# Antibody binding at the strand face of a DUF3060 protein

A methionine just beyond a proline–glycine turn is the landmark of this site, a largely β-strand surface on a DUF3060 domain-containing protein from Deinococcus. The binder is an antibody Fv. All structures and shifts in binding described here are computed, not measured.

Target sequence: MNLRTSRMAALLGTLLGGTFLSLGSAQVVTMTLPGMGQMMSGTDGQRTLTCNNDAVTLSGSNNQLTLKGSCTQVVVNGNKNVVKVATVGQIVVHGNQNTVSWSRSLKGTAPVVKQSGSGNKVGKQ

Starting Fv: VH: QVQLQESGPGLVKPSQTLSLTCSFSGFSLSDITNGVGWIRQPSGKGLEWLAHIKYKDKKYYNPSLKSRLTISKDTSKNQVSLKITSVTAADTAVYFCARISAVVIALDSWGQGTLVTVSS VL: DIQMTQSTSSLSASVGDRVTITCRASQSVKPALNWYQQKPGKAVKLLIYWASMLHSGVPSRFSGSGSGTDYTLTISSLQQEDFATYFCQQLRDYPWTFGQGTKLEIK

Predicted complex (target, then binder):
Amino acid sequence: MNLRTSRMAALLGTLLGGTFLSLGSAQVVTMTLPGMGQMMSGTDGQRTLTCNNDAVTLSGSNNQLTLKGSCTQVVVNGNKNVVKVATVGQIVVHGNQNTVSWSRSLKGTAPVVKQSGSGNKVGKQ
Amino acid sequence: QVQLQESGPGLVKPSQTLSLTCSFSGFSLSDITNGVGWIRQPSGKGLEWLAHIKYKDKKYYNPSLKSRLTISKDTSKNQVSLKITSVTAADTAVYFCARISAVVIALDSWGQGTLVTVSS
Amino acid sequence: DIQMTQSTSSLSASVGDRVTITCRASQSVKPALNWYQQKPGKAVKLLIYWASMLHSGVPSRFSGSGSGTDYTLTISSLQQEDFATYFCQQLRDYPWTFGQGTKLEIK
């Protein structure tokens, strides 16, 4: 029997300085770090976050992340993550087989893109 | 290749202002992913974060020392400076500068440190 | 302030041993916990970020684990060059704080 990617939307909360409660079979944590933007860490998670003209960093594997609003930066560390972002200035991808799609650039016609690893796809949607 | 180098006076008299400069290469503070921070270590003791500065001149200070600290940058020269006013013997330490990476959310590259002694 | 405690200040081990260094936070910091290695006269090195992510160029014998308030750094087979002081650090909230350090002595 193969374990399927869990899209469980909620994990019962952490006590991490006012982070919201999340529930899921994946060990997914989301939080805001003062001065560093928002972060999501985990596996097989699914989240929708709103950028507030700040950074969002995802670390882990098989996560699905939807980013609303305007992001100054989106960072993806790990493997097989799928990220959709509305408006973004810079995209950084480290790892393998990650997909990042963006709709609008914060500045100019396209965001700055930095990538390392293999099989990553970054493009406009 | 990322490199950082601290420079300072070596010896400072009590009540004076300690000035430190971090010169770095291999990255720029015009890139939103980068910041530079200062950390100190008194002899035989642990590490204490002092301050850091990021893109768009965002500055963060250790609250216990904030009244005595000033951090600044010169992006065109790849330099970050720290001033500590009204020094005492308690400010004797090795001072490190380090890059703060928003990619890994860590102090991912450090200088070798410079010793500053506060003595009469 | 979030206090980071490394209850062991010094630890002795032999080459080839499995070594575990612990770190406790006064409140939960996951995943905003990093591990550093310090040798005298040398630049401090980042080993582990986000509690468990191995930094580029760090040997695979290093690993990190833990959650909530309790974290460990493990060296699976100690090497001669691992003789150093190890610090944990939280960046969940300001001020950023470090553990007092654990000096690893090879014997």
């Amino acid at each position: 029997m193969n374990l399927r990617t869990s899209r469980m939307a909620a994990l019962l909360g952490t006590l991490l300085g006012g982070t919201f409660l999340s529930l899921g079979s994946a060990q997914v944590v989301t939080m805001t770090l003062p001065g560093m933007g928002q972060m999501m860490s985990g596996t097989d998670g699914q989240r929708t976050l709103t950028c507030n003209n700040d950074a969002v960093t995802l670390s882990g594997s098989n996560n699905q992340l939807t980013l609303k609003g305007s992001c100054t930066q989106v960072v993806v560390n790990g493997n097989k993550n799928v990220v959709k972002v509305a408006t973004v200035g810079q995209i950084v991808v480290h790892g393998n087989q990650n997909t990042v799609s963006w709709s609008r650039s914060l500045k100019g016609t396209a965001p700055v893109v930095k990538q390392s690893g293999s099989g990553n796809k970054v493009g406009k949607q | 290749q990322v490199q950082l180098q601290e420079s300072g006076p070596g010896l400072v008299k009590p009540s004076q202002t300690l000035s430190l400069t971090c010169s770095f290469s291999g990255f720029s503070l015009s890139d939103i992913t980068n910041g530079v921070g200062w950390i100190r270590q008194p002899s035989g003791k642990g590490l204490e974060w002092l301050a850091h500065i990021k893109y768009k001149d965002k500055k963060y200070y250790n609250p216990s020392l904030k009244s005595r600290l000033t951090i600044s940058k010169d992006t065109s020269k790849n330099q970050v400076s720290l001033k500590i006013t009204s020094v005492t013997a308690a400010d004797t330490a090795v001072y490190f500068c380090a890059r703060i990476s928003a990619v890994v959310i860590a102090l991912d590259s450090w200088g070798q440190g410079t010793l500053v002694t506060v003595s009469s | 302030d979030i206090q980071m405690t490394q209850s062991t200040s010094s630890l002795s081990a032999s080459v080839g041993d499995r070594v575990t260094i612990t770190c406790r936070a006064s409140q939960s910091v996951k995943p905003a916990l990093n591990w550093y290695q310090q040798k005298p006269g040398k630049a401090v090195k980042l080993l582990i970020y986000w509690a468990s992510m191995l930094h580029s160029g760090v040997p695979s014998r290093f690993s990190g684990s833990g959650s909530g308030t309790d974290y460990t750094l493990t060296i699976s087979s100690l090497q001669q060059e691992d003789f150093a002081t190890y610090f944990c650090q939280q960046l969940r909230d300001y001020p950023w704080t470090f553990g007092q350090g654990t000096k690893l002595e090879i014997k």

Binder residues carry H: or L: for the heavy or light chain, and target residues have no prefix. Numbering is sequential along each chain, not by an antibody scheme.

At the start, H:Ile105 lies against Leu33, the landmark Met36 and Thr57, while L:Trp50 covers Met39, Ser41, Thr57 and Ser59. H:Lys54, H:Tyr60 and L:Tyr94 meet the Pro34–Gly35 turn, and H:Asp31 pairs with Lys114. Each mutant is built on and compared with the reference, the best design so far.

## 1. H:Asp31Lys, L:Leu91Val and L:Arg92Val

If H:Asp31Lys, L:Leu91Val and L:Arg92Val are tested together, the mutant should come out far behind the reference. Previously H:Asp31 forms a salt bridge with Lys114, L:Leu91 grazes Leu33 and L:Arg92 rests on Met31. The mutant cannot be placed reliably on the target. Repulsion between the two lysines is plausible, but no change is isolated.

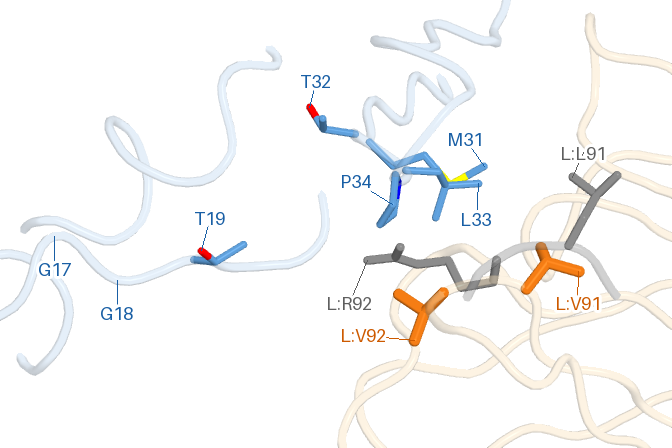
L:Arg92Val and L:Leu91Val near Met31, Leu33 and Pro34, with old side chains gray, new ones orange and target residues blue. These views use one predicted model apiece and draw its polar contacts as dashes; the description keeps to bonds found in a majority of the models.

## 2. L:Asp93Lys

L:Asp93Lys, within CDR-L3, is predicted to disfavor binding to the target. Both side chains only brush Pro34, so the contacts do not explain the cost of this charge reversal.

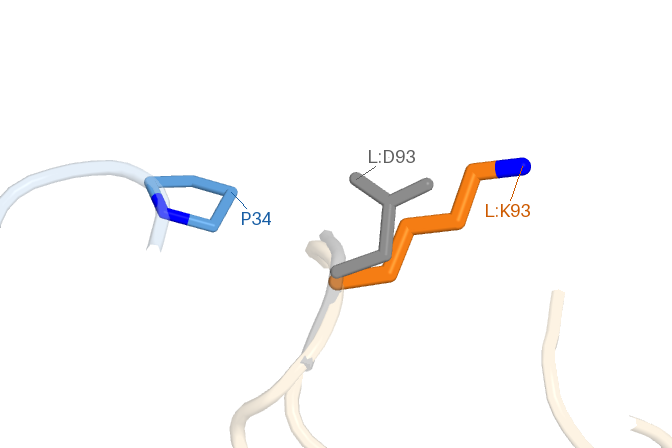
L:Asp93Lys beside Pro34.

## 3. H:Tyr60Ser, L:Pro31Met and L:Tyr94Glu

Following H:Tyr60Ser, L:Pro31Met and L:Tyr94Glu, the modelled complex is far less stable. In the reference, H:Tyr60 lies on Gly35, L:Tyr94 covers Pro34 and hydrogen-bonds to its backbone, and L:Pro31 meets Met31, Met39 and Ser41. None of the replacements holds a steady contact, and L:Trp50 trades Thr57 for Met31. Stripping both aromatic rings from the turn probably contributes.

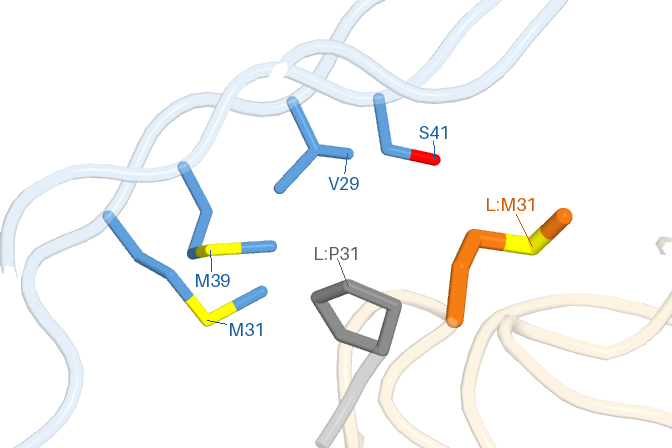
L:Pro31Met with Val29, Met31, Met39 and Ser41.

## 4. L:Arg92Phe

Versus the reference, L:Arg92Phe is expected to bind worse. The new CDR-L3 ring rests on Met31 as the arginine does, but L:Pro31 loses Ser41. A rigid ring may fit this spot less easily than a flexible chain, although aromatics often pair well with methionine.

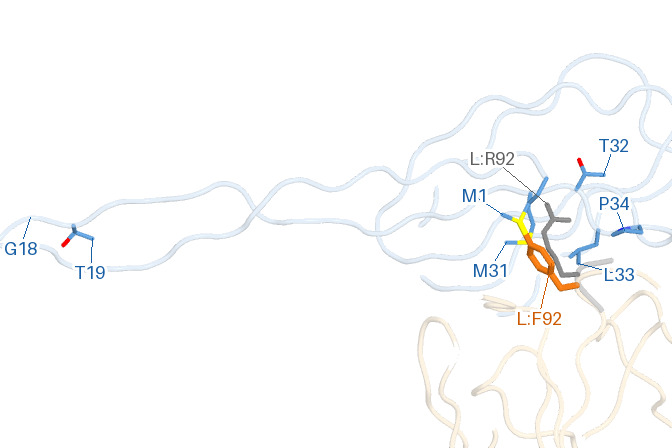
L:Arg92Phe near Met1, Met31, Leu33 and Pro34.

## 5. H:Ala102Met

Relative to the reference, H:Ala102Met makes the predicted interaction much stronger. In CDR-H3, alanine scarcely reaches Met36, Thr57, Gln73 and Val75, whereas methionine settles against Met36. L:Trp96 also gains contact with Met36, and H:Asp31 adds a hydrogen bond to Gln90. The long, pliable, nonpolar side chain probably fills space that alanine leaves empty. This mutant becomes the reference.

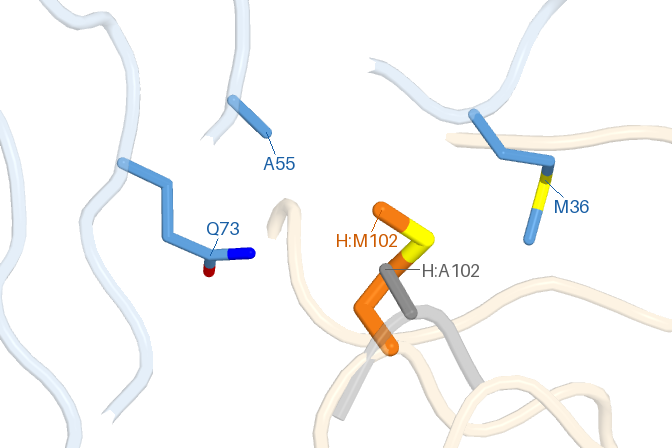
H:Ala102Met among Met36, Ala55 and Gln73.

## 6. H:Tyr60Asn, L:Ala32Ile and L:Trp50Lys

If H:Tyr60Asn, L:Ala32Ile and L:Trp50Lys are combined, the mutant should fall far behind the reference. The original residues lie, respectively, on Gly35, just within reach of Met31, Leu33 and Met39, and across Met39, Met40, Ser41, Thr57 and Ser59. No dependable binding geometry emerges afterward. Swapping a broad indole for a charged chain is a likely cost, though crowding by isoleucine or loss of the tyrosine could also matter.

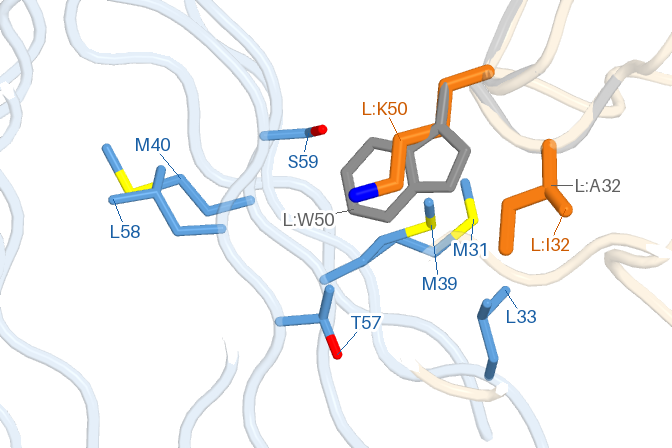
L:Trp50Lys and L:Ala32Ile, laid onto the earlier design's pose, near Met31, Leu33, Met39, Thr57 and Ser59.

## 7. H:Ile32Leu

H:Ile32Leu, within CDR-H1, has a roughly neutral influence on computed binding. Leucine keeps the contact with Gln73 and also reaches Gln90, but moving the side-chain branch apparently gains little. The reference keeps isoleucine.

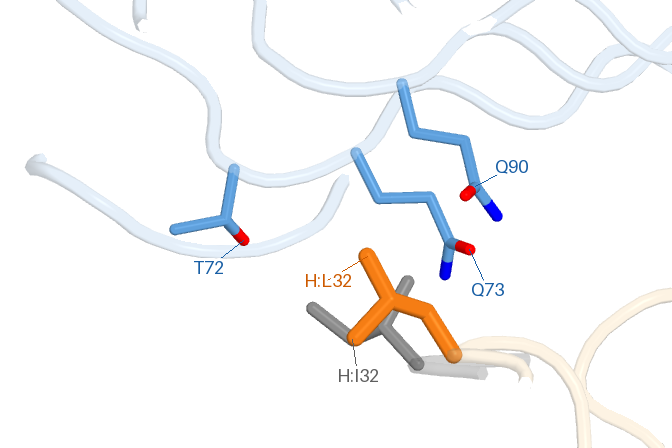
H:Ile32Leu beside Thr72, Gln73 and Gln90.

## 8. H:Asp31Glu

Following H:Asp31Glu, the complex is predicted to be less stable. The salt bridge from CDR-H1 to Lys114 survives, but the hydrogen bond to Gln90 does not. Charge alone seems insufficient: the shorter aspartate probably positions its carboxylate to serve both partners.

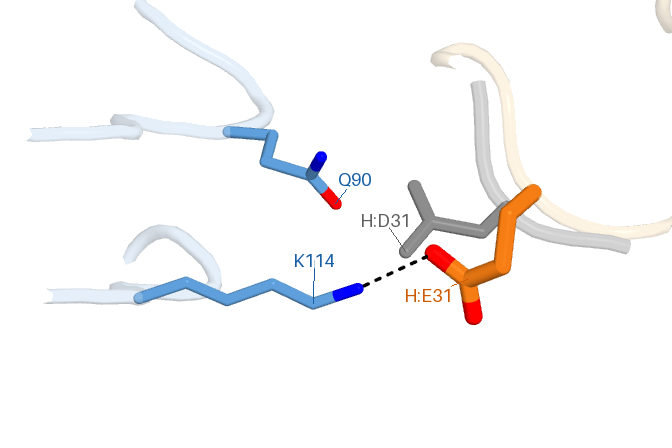
H:Asp31Glu with Gln90 and Lys114.

## 9. H:Ile32Tyr, H:Thr33Asn and L:Arg92Gly

Versus the reference, the mutant carrying H:Ile32Tyr, H:Thr33Asn and L:Arg92Gly is expected to bind far worse. Tyrosine meets Thr72 instead of Gln73, and glycine gives up Met31, merely grazing Leu33. Asparagine hydrogen-bonds to Gln73 and Gln90, which threonine hardly reaches. However, H:Asp31 loses its own bond to Gln90, and H:Ile105 leaves Leu33 and Thr57. The new polar contacts apparently cannot repay the lost packing.

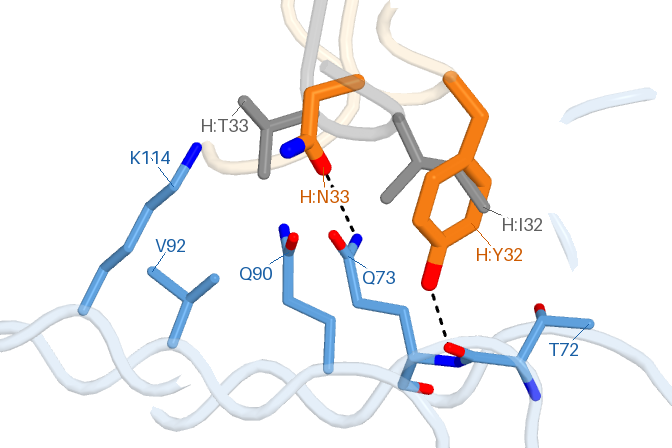
H:Ile32Tyr and H:Thr33Asn near Thr72, Gln73, Gln90 and Lys114.

## 10. L:Tyr94Ile

Relative to the reference, L:Tyr94Ile makes the modelled interaction much weaker. Isoleucine still touches Pro34 but has no hydroxyl to bond with its backbone. Farther away, H:Ile105 loses Leu33 and Thr57, and H:Asp31 loses Gln90. This suggests that the CDR-L3 tyrosine helps seat the whole Fv.

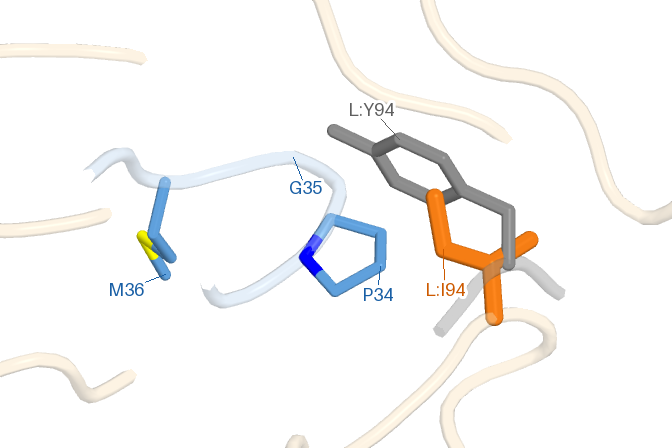
L:Tyr94Ile beside Pro34, Gly35 and Met36.

## 11. L:Pro31Val

If L:Pro31Val is tested, it should come out ahead of the reference. The CDR-L1 proline here touches Val29, Met31, Met39 and Ser41. Valine keeps only Val29, but its neighbors L:Lys30 and L:Ala32 now lie against Met31. Replacing proline may let the loop settle while preserving a compact nonpolar contact. The change is carried forward.

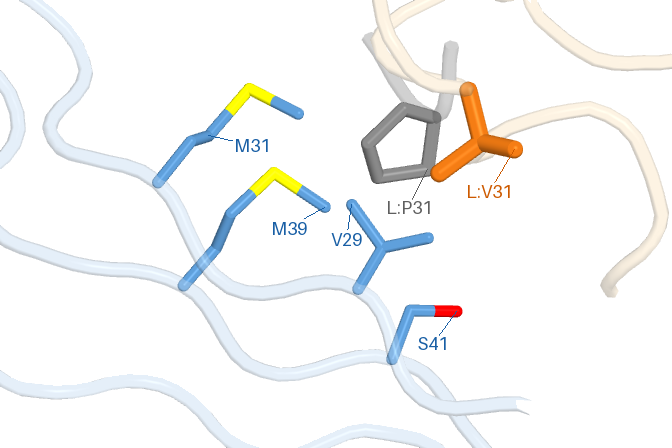
L:Pro31Val with Val29, Met31, Met39 and Ser41.

## 12. H:Thr33His, H:Val104His and L:Trp50His

Together, H:Thr33His, H:Val104His and L:Trp50His within the binding loops are predicted to disfavor binding. H:His33 gains a hydrogen bond to Gln90 and contact with Lys114, while H:His104, like valine, only skims Asn77. L:His50 keeps Met39 and hydrogen-bonds to Ser59 but no longer covers Ser41 or Thr57. Elsewhere, H:Lys54 leaves Met36 and L:Ala32 leaves Met31. The smaller CDR-L2 ring may cost more than the new bonds return, though its share is unknown.

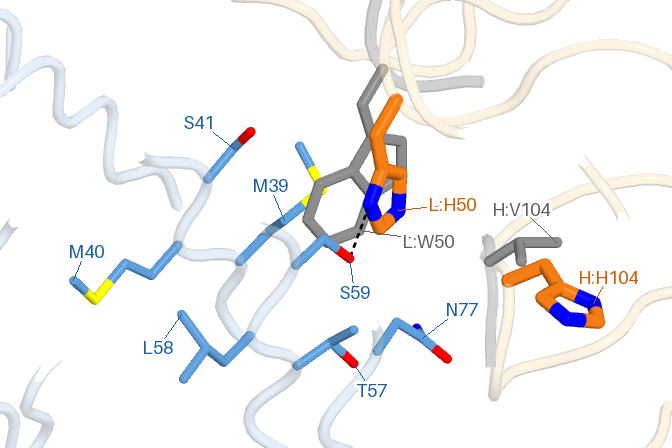
L:Trp50His and H:Val104His near Met39, Ser41, Thr57, Ser59 and Asn77.

## 13. H:Ile32Leu, H:Lys54Leu and L:Lys30Gly

Following H:Ile32Leu, H:Lys54Leu and L:Lys30Gly, the computed complex is more stable. H:Leu32 adds contact with Gln90 and a backbone hydrogen bond to Gln73. In CDR-H2, H:Leu54 stays on Met36 but gives up lysine's bond to the Gly35 backbone, and neighboring H:Tyr55 gains a hydrogen bond to Asp54. L:Gly30 largely releases Met31.

Since H:Ile32Leu alone is neutral in mutant 7, the gain may come from the lysine replacements or from the combination. Leucine plausibly suits nonpolar Met36 better than a charged residue does. All three changes enter the reference.

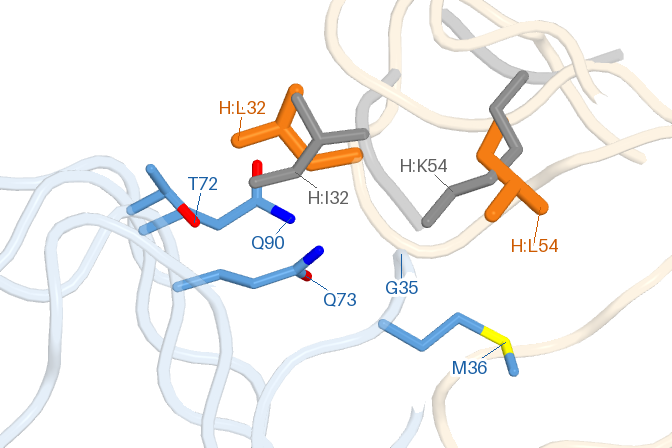
H:Ile32Leu and H:Lys54Leu with Gly35, Met36, Gln73 and Gln90.

## 14. H:Asp31Gln, H:Met102Leu and L:Val29Arg

Versus the reference, the combination of H:Asp31Gln, H:Met102Leu and L:Val29Arg is predicted to bind worse. Neutral glutamine forfeits both the Lys114 salt bridge and the Gln90 hydrogen bond. H:Leu102 still meets Met36 but lacks the backbone hydrogen bond to Thr57 that H:Met102 makes in this reference. L:Arg29, like valine, only brushes Met31. Either heavy-chain change could account for the decline.

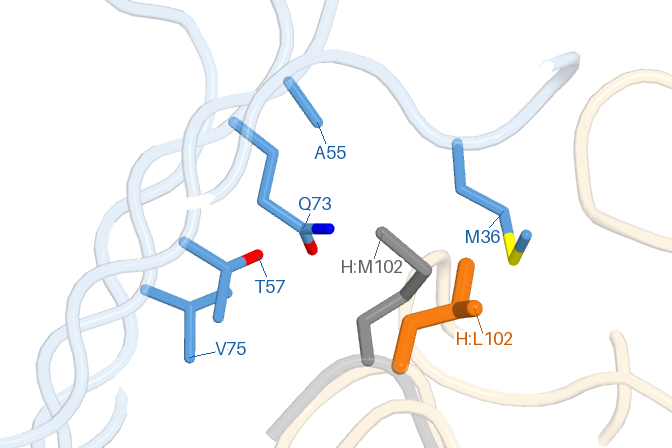
H:Met102Leu among Met36, Ala55, Thr57, Gln73 and Val75.

## 15. H:Leu32Ile, H:Met102Arg and L:Arg92Lys

Relative to the reference, H:Leu32Ile, H:Met102Arg and L:Arg92Lys make the predicted interaction weaker. Isoleucine retains the packing against Gln73 and Gln90 but loses the backbone bond to Gln73. H:Arg102 lies along Met36 and bonds to its backbone, while the bond to Thr57 disappears. L:Lys92 touches Met31, whereas this reference's arginine touches Met1, and H:Asp31 loses Gln90. Placing a charge beside Met36 may be costly, but that effect is not isolated.

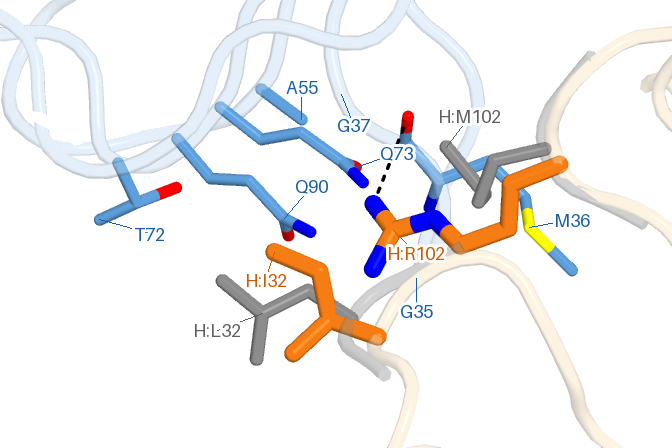
H:Met102Arg and H:Leu32Ile near Met36, Ala55, Gln73 and Gln90.

## 16. L:Val31Asn

If L:Val31Asn is tested, it should come out behind the reference. Asparagine exchanges valine's packing against Val29 and Met39 for a hydrogen bond to Ser41. L:Trp50 and H:Ile105 gain contacts, but H:Leu54 leaves Met36, H:Tyr55 loses its packing against Asp54, and H:Met102 loses its bond to Thr57. A compact nonpolar side chain appears to suit this patch better than an amide.

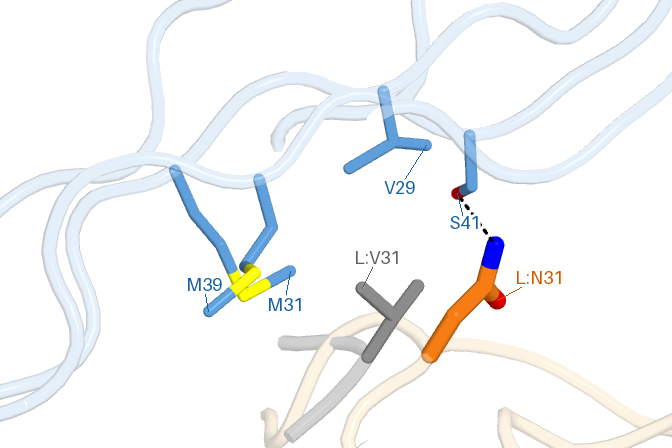
L:Val31Asn with Val29, Met31, Met39 and Ser41.

## The resulting design

The best design is mutant 13, which carries H:Ile32Leu, H:Lys54Leu, H:Ala102Met, L:Lys30Gly and L:Pro31Val. Its interface is modelled with confidence, and it is predicted to bind far better than the starting Fv.

Final Fv: VH: QVQLQESGPGLVKPSQTLSLTCSFSGFSLSDLTNGVGWIRQPSGKGLEWLAHILYKDKKYYNPSLKSRLTISKDTSKNQVSLKITSVTAADTAVYFCARISMVVIALDSWGQGTLVTVSS VL: DIQMTQSTSSLSASVGDRVTITCRASQSVGVALNWYQQKPGKAVKLLIYWASMLHSGVPSRFSGSGSGTDYTLTISSLQQEDFATYFCQQLRDYPWTFGQGTKLEIK

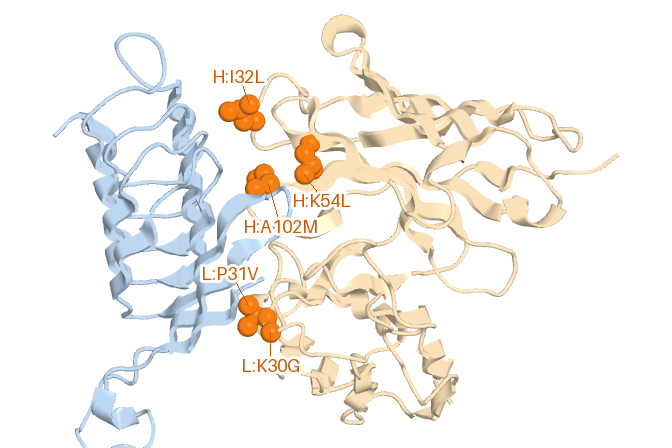
The whole final complex, with the target pale blue, the binder pale orange and side chains that differ from the start as orange spheres.

## What this target wants

The predictions favor nonpolar packing around Met36. Methionine at H:102 gives the clearest gain, and H:Leu54, H:Ile105 and L:Trp96 complete the cluster. At L:31, facing Val29 and Met39, valine is preferred to proline or asparagine.

They also favor keeping large aromatics: L:Tyr94 on Pro34, L:Trp50 across the strands and H:Tyr60 on Gly35. Only L:Tyr94 is tested alone, and its hydrogen bond is absent from the final model, so its ring may matter as much as its hydroxyl.

On the polar side, the preferred residue at H:31 is aspartate, which reaches both Lys114 and Gln90. In CDR-L3, L:Arg92 is favored over phenylalanine and L:Asp93 over lysine, for less clear reasons.

The predictions argue against shrinking the aromatics, lengthening the H:31 acid or removing its charge, and, more tentatively, putting a charge at H:102. They also discourage gaining a hydrogen bond at the expense of established nonpolar packing.